# Reading an antibody interface on a bacterial EIIA domain

A histidine bordered by hydrophobic side chains marked the site on this target, the EIIA type-1 domain of the Bacillus subtilis PTS system beta-glucoside-specific EIIBCA component. The binder was an antibody Fv. Every structure and change in binding described here was predicted by computation, not measured.

Target sequence: DGVFSAGVMGKGFAIEPEEGEVVSPVRGSVTTIFKTKHAIGITSDQGAEILIHIGLDTVKLEGQWFTAHIKEGDKVAPGDPLVSFDLEQIKAAGYDVITPVIVTN

Starting Fv: VH: EVQLVQSGAEVKKPGSSVKVSCKASGGKFIVSTFSWVRQAPGQGLEWMGGIFVAFDEANYAQKFQGRVTITADESTSTAYMELSSLRSEDTAVYYCARELIPMSPSDIVEVSWGQGTLVTVSS VL: NFMLTQPHSVSESPGKTVTISCTRSSGNIGDAYVYWYQQRPGSAPTTVIYRDNQRASGVPDRFSGSIDSSSNSASLTISGLKTEDEADYYCQSGGGGGSNPVFGGGTKLTVL

This is the structural model for those sequences.
Amino acid sequence: DGVFSAGVMGKGFAIEPEEGEVVSPVRGSVTTIFKTKHAIGITSDQGAEILIHIGLDTVKLEGQWFTAHIKEGDKVAPGDPLVSFDLEQIKAAGYDVITPVIVTN
Amino acid sequence: EVQLVQSGAEVKKPGSSVKVSCKASGGKFIVSTFSWVRQAPGQGLEWMGGIFVAFDEANYAQKFQGRVTITADESTSTAYMELSSLRSEDTAVYYCARELIPMSPSDIVEVSWGQGTLVTVSS
Amino acid sequence: NFMLTQPHSVSESPGKTVTISCTRSSGNIGDAYVYWYQQRPGSAPTTVIYRDNQRASGVPDRFSGSIDSSSNSASLTISGLKTEDEADYYCQSGGGGGSNPVFGGGTKLTVL
């Protein structure tokens, strides 16, 4: 709950993925894909700026077990795949896979 | 234009701790990453760690793991670096640097640097 | 992990062109963004190039950055050298929204 305690409470939610895939929640474009692929920025067609962070502290995995399906500049629609990840390996390494989704504007 | 203003110089004894602040002016603090980089006298730049503000996600260079803590305070738009168990070889200028994660075409994503904070560790 | 190797020093006359290299020891230079910083004596670094080849605000167009995959290196090129360009220059690979950054050892540019 630390992410939401740090000021996300008004404009965000978290999901617990059941499978190792995160999809776009909106129609828009990809503005940022982290080199470690654990975090993605999307701006919706309506101007909402959305950050998706796969798991907690997963930057420390340095991209291990993450595969991006999009690149910066790509257009996306709700349900389009963004990043696949090996949920079991990430959990086995001791990382939580809860995935915060926040609106930054 | 983003400006980073760091706290003033400090003189510390070995074994103590120092906490350096880096106040950002300008928008979009939450979508920033801050790095802390030090430079010992006559030496190059050495990355210590950084933080992605939006998710309070800190990462540290192996050399400093266990001695450094990096935090950010959204309400004051300030990043912090605390280095504990100081030794004489920790004498250096400590810099913060900020990069914005681009969320729109108008975002300025260039790296900004603070003015530096001299920390001197001596008995 | 990898290292970034820069020449220790370079020198060139005013009006000429200098290129400072930044060679990555393992992996591919193109796997992460490269940044270039200028540091004058007694001053904080300032950004010259970000994201491989983008000039920072206020940086003259005589500064340019490039990536060469075949030599696994990045380069900072300064044309029309001026005496005020005399400084230390550092490359960085990674950082920002990704992996831990790696800094080169720095290059002292002397303009004679």

Numbering ran sequentially along each chain, without an antibody numbering scheme. Each candidate was built on and compared with the template, the best design up to that point.

At the start, heavy-chain Phe55 and Glu57 in CDR-H2 met that histidine, target His53, while heavy-chain Phe52 lay against target Phe34 and Leu51. CDR-H3 rested on the strands carrying target Thr32, Thr43 and Glu49.

## The hydrophobic patch and its borders

For heavy-chain p.Val31Thr, the predicted binding verdict was neutral. Valine and threonine both leaned on target Thr104 from CDR-H1, suggesting that their similar branched shapes served equally well. The template stayed unchanged.

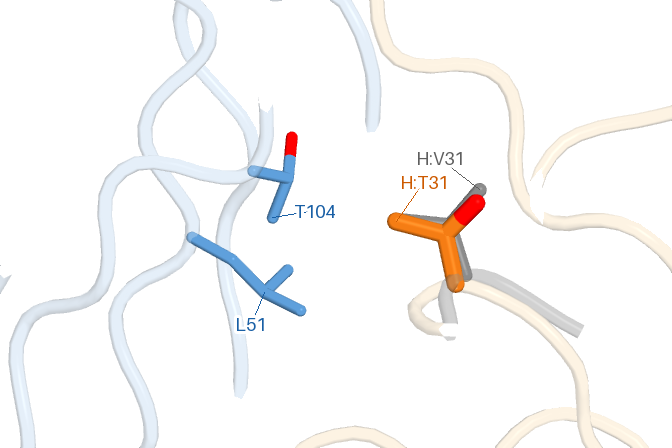
Heavy-chain p.Val31Thr, with the old side chain in gray, the new one in orange, and target Leu51 and Thr104 in blue. Dashes in these pictures mark polar contacts in a single prediction; only those that persist from model to model count as bonds in the text.

With heavy-chain p.Phe55Trp and light-chain p.Gly97Glu in the binder, predicted binding worsened. Tryptophan covered the same patch as phenylalanine. The CDR-L3 glutamate reached target Phe34 and hydrogen-bonded to target His38 and His53, but heavy-chain Glu57 lost its own bond to His53, and heavy-chain Phe52 left Phe34. The larger residues may have displaced established partners, though neither could be blamed alone.

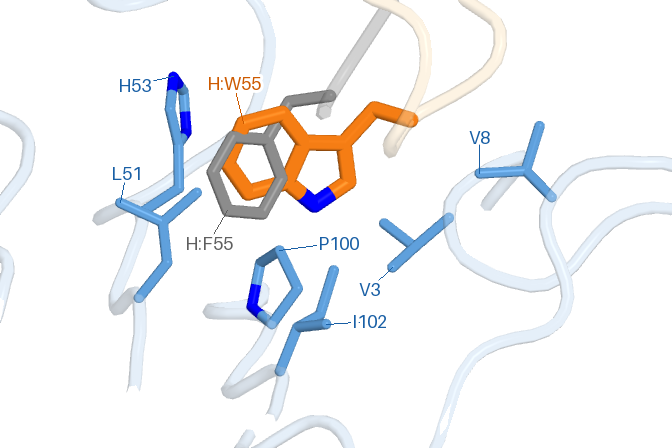
Heavy-chain p.Phe55Trp among target Val3, Val8, Leu51, His53, Pro100 and Ile102.

The candidate combining heavy-chain p.Ile30Gln with light-chain p.Tyr33Lys and p.Gly97Met sank below the template in predicted affinity. The glutamine stayed peripheral, and the lysine lost tyrosine's faint contact with target Lys35 and Glu72. Methionine made a backbone hydrogen bond with target Lys35 and settled on target Phe34, which heavy-chain Ile101 vacated. Competition for Phe34 was one possible cause, and the mutations were dropped.

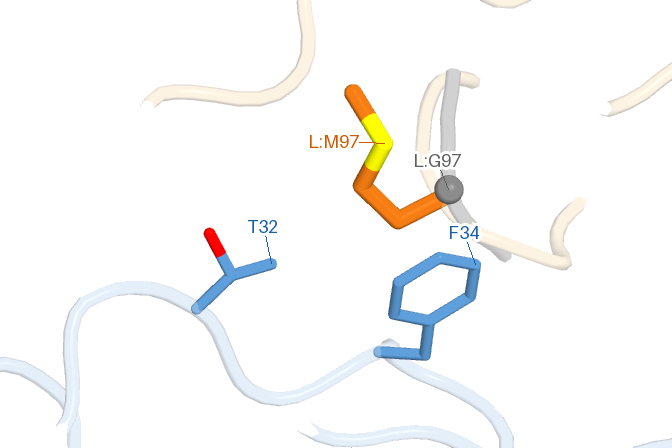
Light-chain p.Gly97Met beside target Thr32 and Phe34.

## CDR-H3 and the flanking loops

For heavy-chain p.Val31Thr, p.Pro102Lys and p.Ser104Arg together, the computed verdict was neutral. Threonine still touched target Thr104, and lysine preserved proline's backbone hydrogen bonds to target Thr31 and Thr32. Arginine outreached serine, forming a salt bridge with target Glu49 and bonding to the backbone of target Gly47. The cost of stripping water from charged groups may have offset those gains. None was kept.

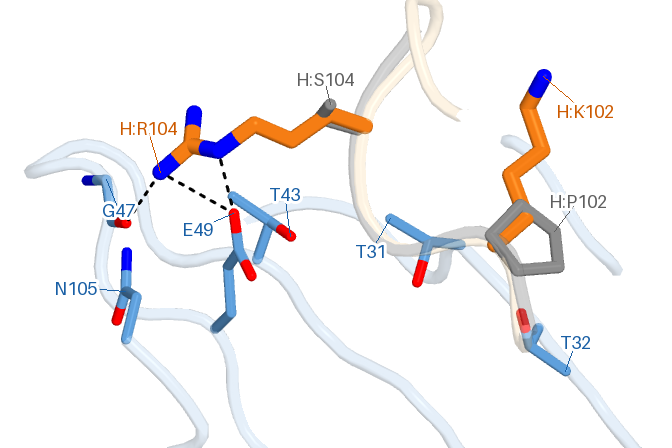
Heavy-chain p.Ser104Arg and p.Pro102Lys near target Thr31, Thr32, Gly47 and Glu49.

With light-chain p.Pro101Ile, predicted binding held steady. Neither residue made lasting contact with the target from this CDR-L3 position, and the template retained proline.

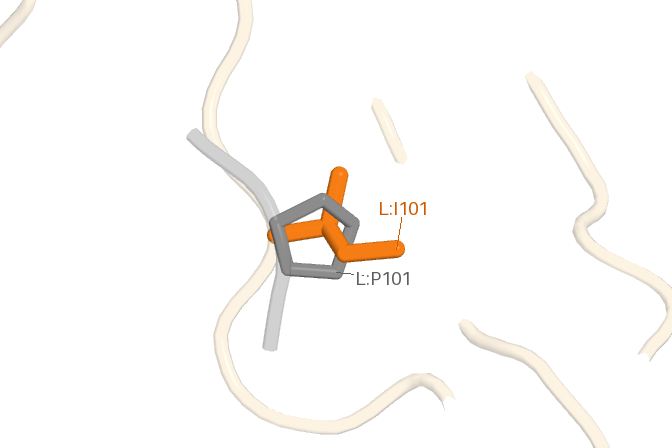
Light-chain p.Pro101Ile, with the old binder overlaid on the new pose and no target residue near enough to draw.

The heavy-chain p.Ala58Thr candidate's predicted affinity rose above the template's. Alanine had only grazed target Lys60, on a helix facing CDR-H2, whereas threonine hydrogen-bonded to it through its backbone. Since alanine has the same backbone groups, the benefit may have come from a shift in the loop's position. This candidate became the template.

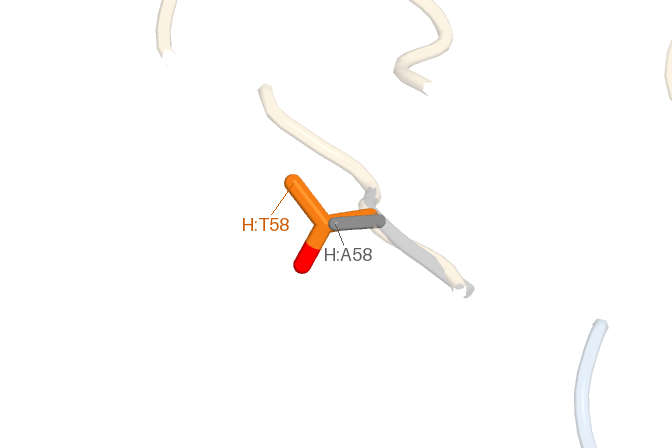
Heavy-chain p.Ala58Thr, with no target residue within drawing range.

For heavy-chain p.Pro102Lys and p.Ser104Arg with light-chain p.Gly96Asp, the predicted verdict was slightly favorable. Lysine again preserved the backbone bonds, and arginine paired with target Glu49. Where glycine had skimmed target Phe34, aspartate rested against target Phe34 and Lys35 and bonded to the latter's backbone. The heavy-chain pair's earlier neutral showing hinted at a role for aspartate, but no candidate isolated it. All three were carried forward.

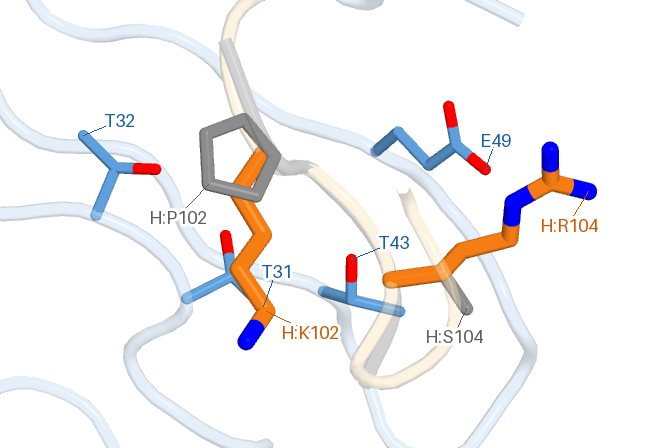
Heavy-chain p.Ser104Arg and p.Pro102Lys facing target Thr31, Thr32, Thr43 and Glu49.

With light-chain p.Asn100Arg in the binder, modelled binding improved. Asparagine had lacked a stable partner on the target, while the longer, positively charged arginine formed a salt bridge with target Glu62. That new attachment for CDR-L3 apparently outweighed the loss of the bond between heavy-chain Thr58 and target Lys60. The arginine joined the template.

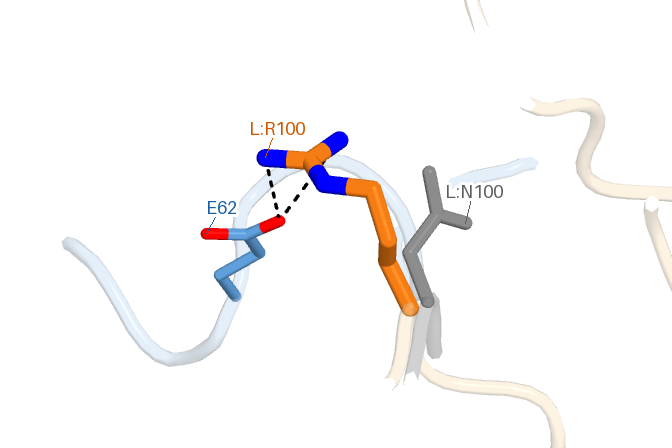
Light-chain p.Asn100Arg opposite target Glu62.

## Around target Leu51 and Lys35

The candidate carrying heavy-chain p.Phe52Leu and p.Asp56Gly stayed about level with the template in expected affinity. Leucine gave up the ring's close fit against target Phe34 and Leu51, while glycine replaced an unengaged aspartate. Heavy-chain Thr58 regained its bond to target Lys60, so adjustments elsewhere may have compensated. Neither mutation was adopted.

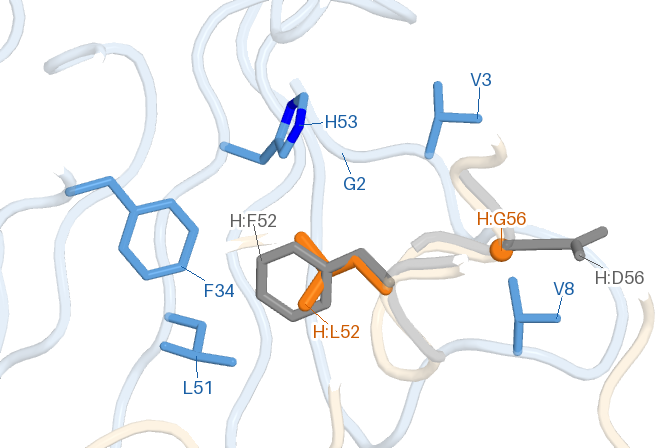
Heavy-chain p.Phe52Leu and p.Asp56Gly near target Val8, Phe34, Leu51 and His53.

For heavy-chain p.Met103Val, the predicted verdict was neutral. Methionine had stretched across target Glu49, Ile50 and Leu51, of which valine reached only Glu49. The backbone hydrogen bond to target Thr43 survived, and the longer side chain appeared dispensable, although the template kept it.

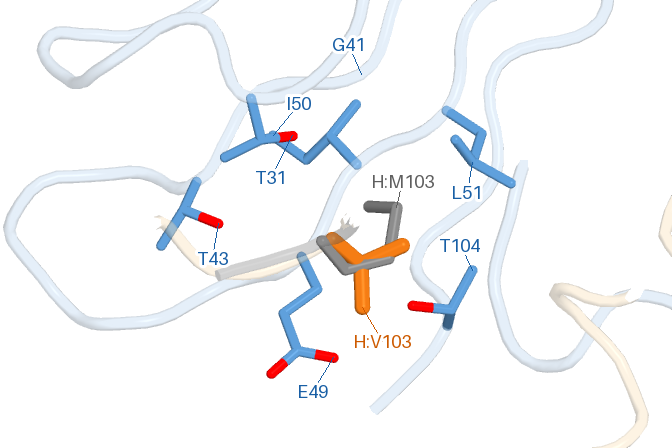
Heavy-chain p.Met103Val over target Thr43, Glu49, Ile50 and Leu51.

With light-chain p.Gly30Glu, computed binding was steady. Both residues bonded to target Lys35 through the CDR-L1 backbone, and the added acid formed no salt bridge with that lysine. Glycine remained.

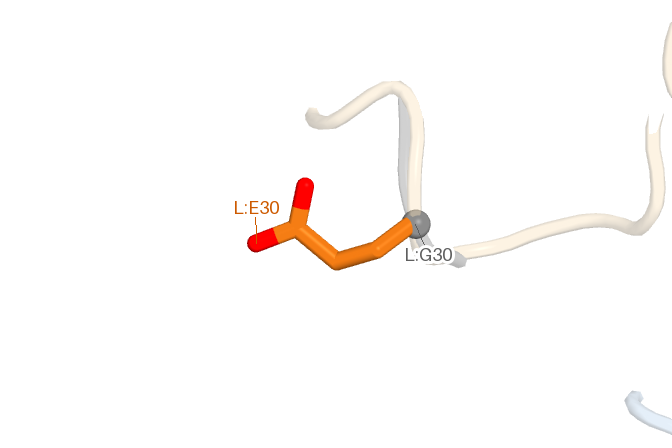
Light-chain p.Gly30Glu, with no target residue close enough to appear.

The candidate with heavy-chain p.Lys102Tyr and p.Met103Lys plus light-chain p.Asp96Gln roughly matched the template's predicted affinity. Tyrosine traded backbone bonds to target Thr31 and Thr32 for packing against them and a hydrogen bond to target Glu49. The new lysine lost methionine's hold on the strands, while glutamine kept the bond to target Lys35 and met target Phe34. Gains and losses may have cancelled, and the template stood.

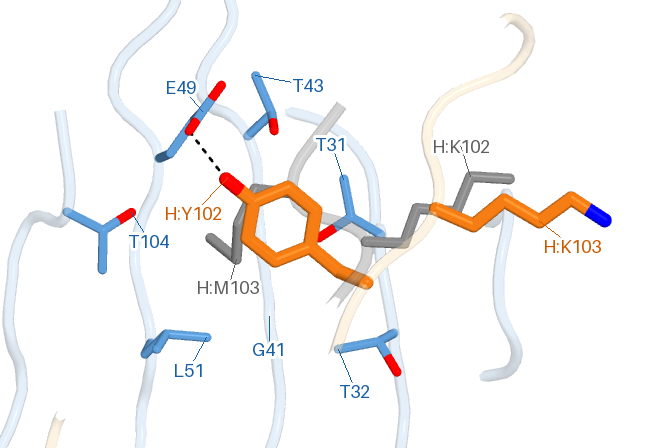
Heavy-chain p.Lys102Tyr and p.Met103Lys beside target Thr31, Thr32, Thr43, Glu49 and Leu51.

## The rim of the site

For heavy-chain p.Asp56Tyr and p.Arg104Ser with light-chain p.Gly98Leu, the modelled verdict was neutral. Tyrosine reached target Val3 and Val8 from a previously idle position, serine surrendered the salt bridge to target Glu49, and leucine, like glycine, merely brushed target Val59. Their separate effects were unresolved, and none was retained.

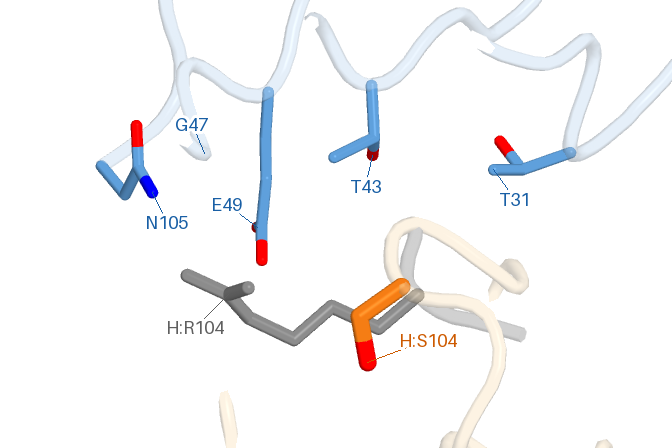
Heavy-chain p.Arg104Ser near target Thr31, Thr43, Gly47, Glu49 and Asn105.

With heavy-chain p.Asp56Gly alone, predicted binding again held steady. Aspartate had no lasting target contact, and glycine only skimmed target Ala6. Nearby, heavy-chain Ala54 gained a backbone bond with target Met9, without evident benefit. The template kept aspartate.

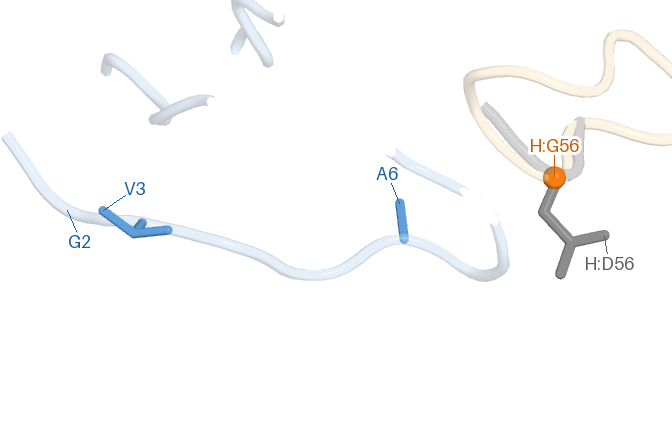
Heavy-chain p.Asp56Gly alongside target Gly2, Val3 and Ala6.

The candidate with light-chain p.Asp96Glu and p.Ser99Gly rose slightly above the template in predicted affinity. Glutamate kept the bond to the backbone of target Lys35 but shifted its packing from that residue to target Phe34. Glycine, like serine, hardly met the target, and heavy-chain Phe52 gained contact with target His53. Longer reach or a more flexible loop could have helped, and both mutations were carried forward.

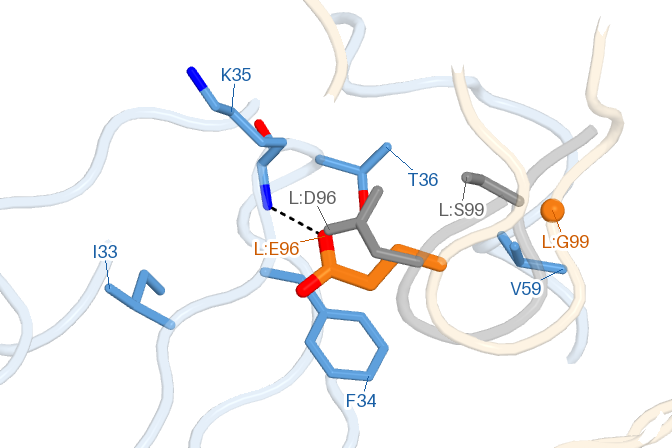
Light-chain p.Asp96Glu and p.Ser99Gly near target Phe34, Lys35, Thr36 and Val59.

For heavy-chain p.Arg104Ser alone, the predicted verdict was neutral. Serine lost the packing and salt bridge with target Glu49 and only grazed target Thr31 and Thr43, suggesting that this ion pair contributed little overall. Arginine stayed in the template.

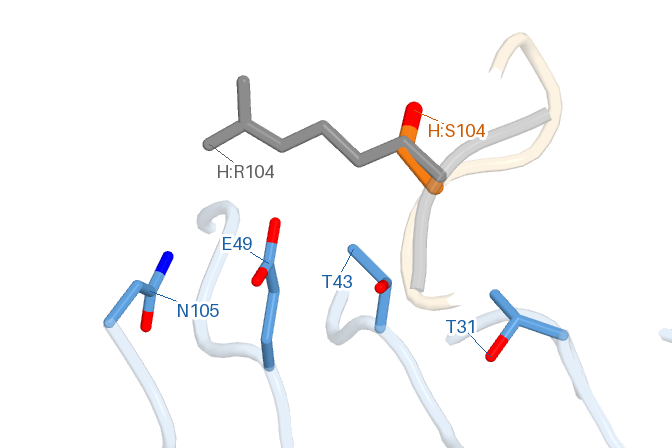
Heavy-chain p.Arg104Ser facing target Thr31, Thr43, Glu49 and Asn105.

## The interface as a whole

The best design carried heavy-chain p.Ala58Thr, p.Pro102Lys and p.Ser104Arg with light-chain p.Gly96Glu, p.Ser99Gly and p.Asn100Arg. Its predicted binding was far better than the starting Fv's, and its interface was modelled with confidence.

Final Fv: VH: EVQLVQSGAEVKKPGSSVKVSCKASGGKFIVSTFSWVRQAPGQGLEWMGGIFVAFDETNYAQKFQGRVTITADESTSTAYMELSSLRSEDTAVYYCARELIKMRPSDIVEVSWGQGTLVTVSS VL: NFMLTQPHSVSESPGKTVTISCTRSSGNIGDAYVYWYQQRPGSAPTTVIYRDNQRASGVPDRFSGSIDSSSNSASLTISGLKTEDEADYYCQSGGEGGGRPVFGGGTKLTVL

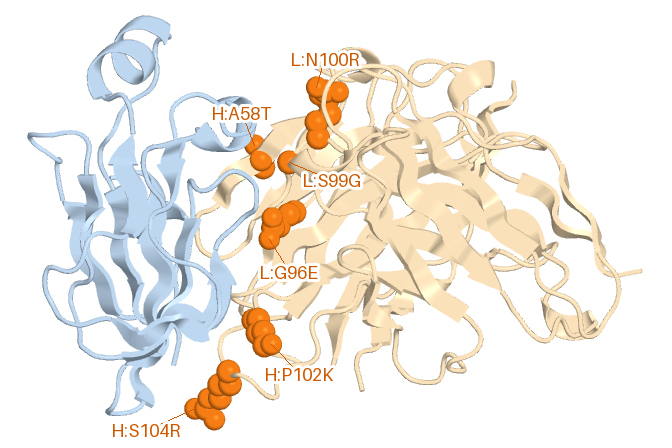
The final complex, with the target in pale blue, the binder in pale orange and side chains that differ from the start as orange spheres.

The predictions favored a hydrophobic center with polar attachments around it. Heavy-chain Phe52, Phe55 and Ile101 covered the patch around target Phe34, Leu51 and Ile102, while heavy-chain Glu57 hydrogen-bonded to target His53 and nearby backbone. The clearest individual gains came from threonine at heavy-chain 58, near target Lys60, and a long, positive side chain at light-chain 100, reaching target Glu62. An acid at light-chain 96 featured in both slight gains, always alongside other mutations.

Heavy-chain positions 31, 56 and 102 to 104 tolerated different side chains, and an extra salt bridge to target Glu49 offered little. The combinations to avoid placed a large residue at light-chain 97, together with either tryptophan at heavy-chain 55 or mutations in CDR-H1 and CDR-L1. Although that position was never tested alone, the predictions favored keeping its glycine and leaving room for the heavy-chain contacts at target Phe34 and His53.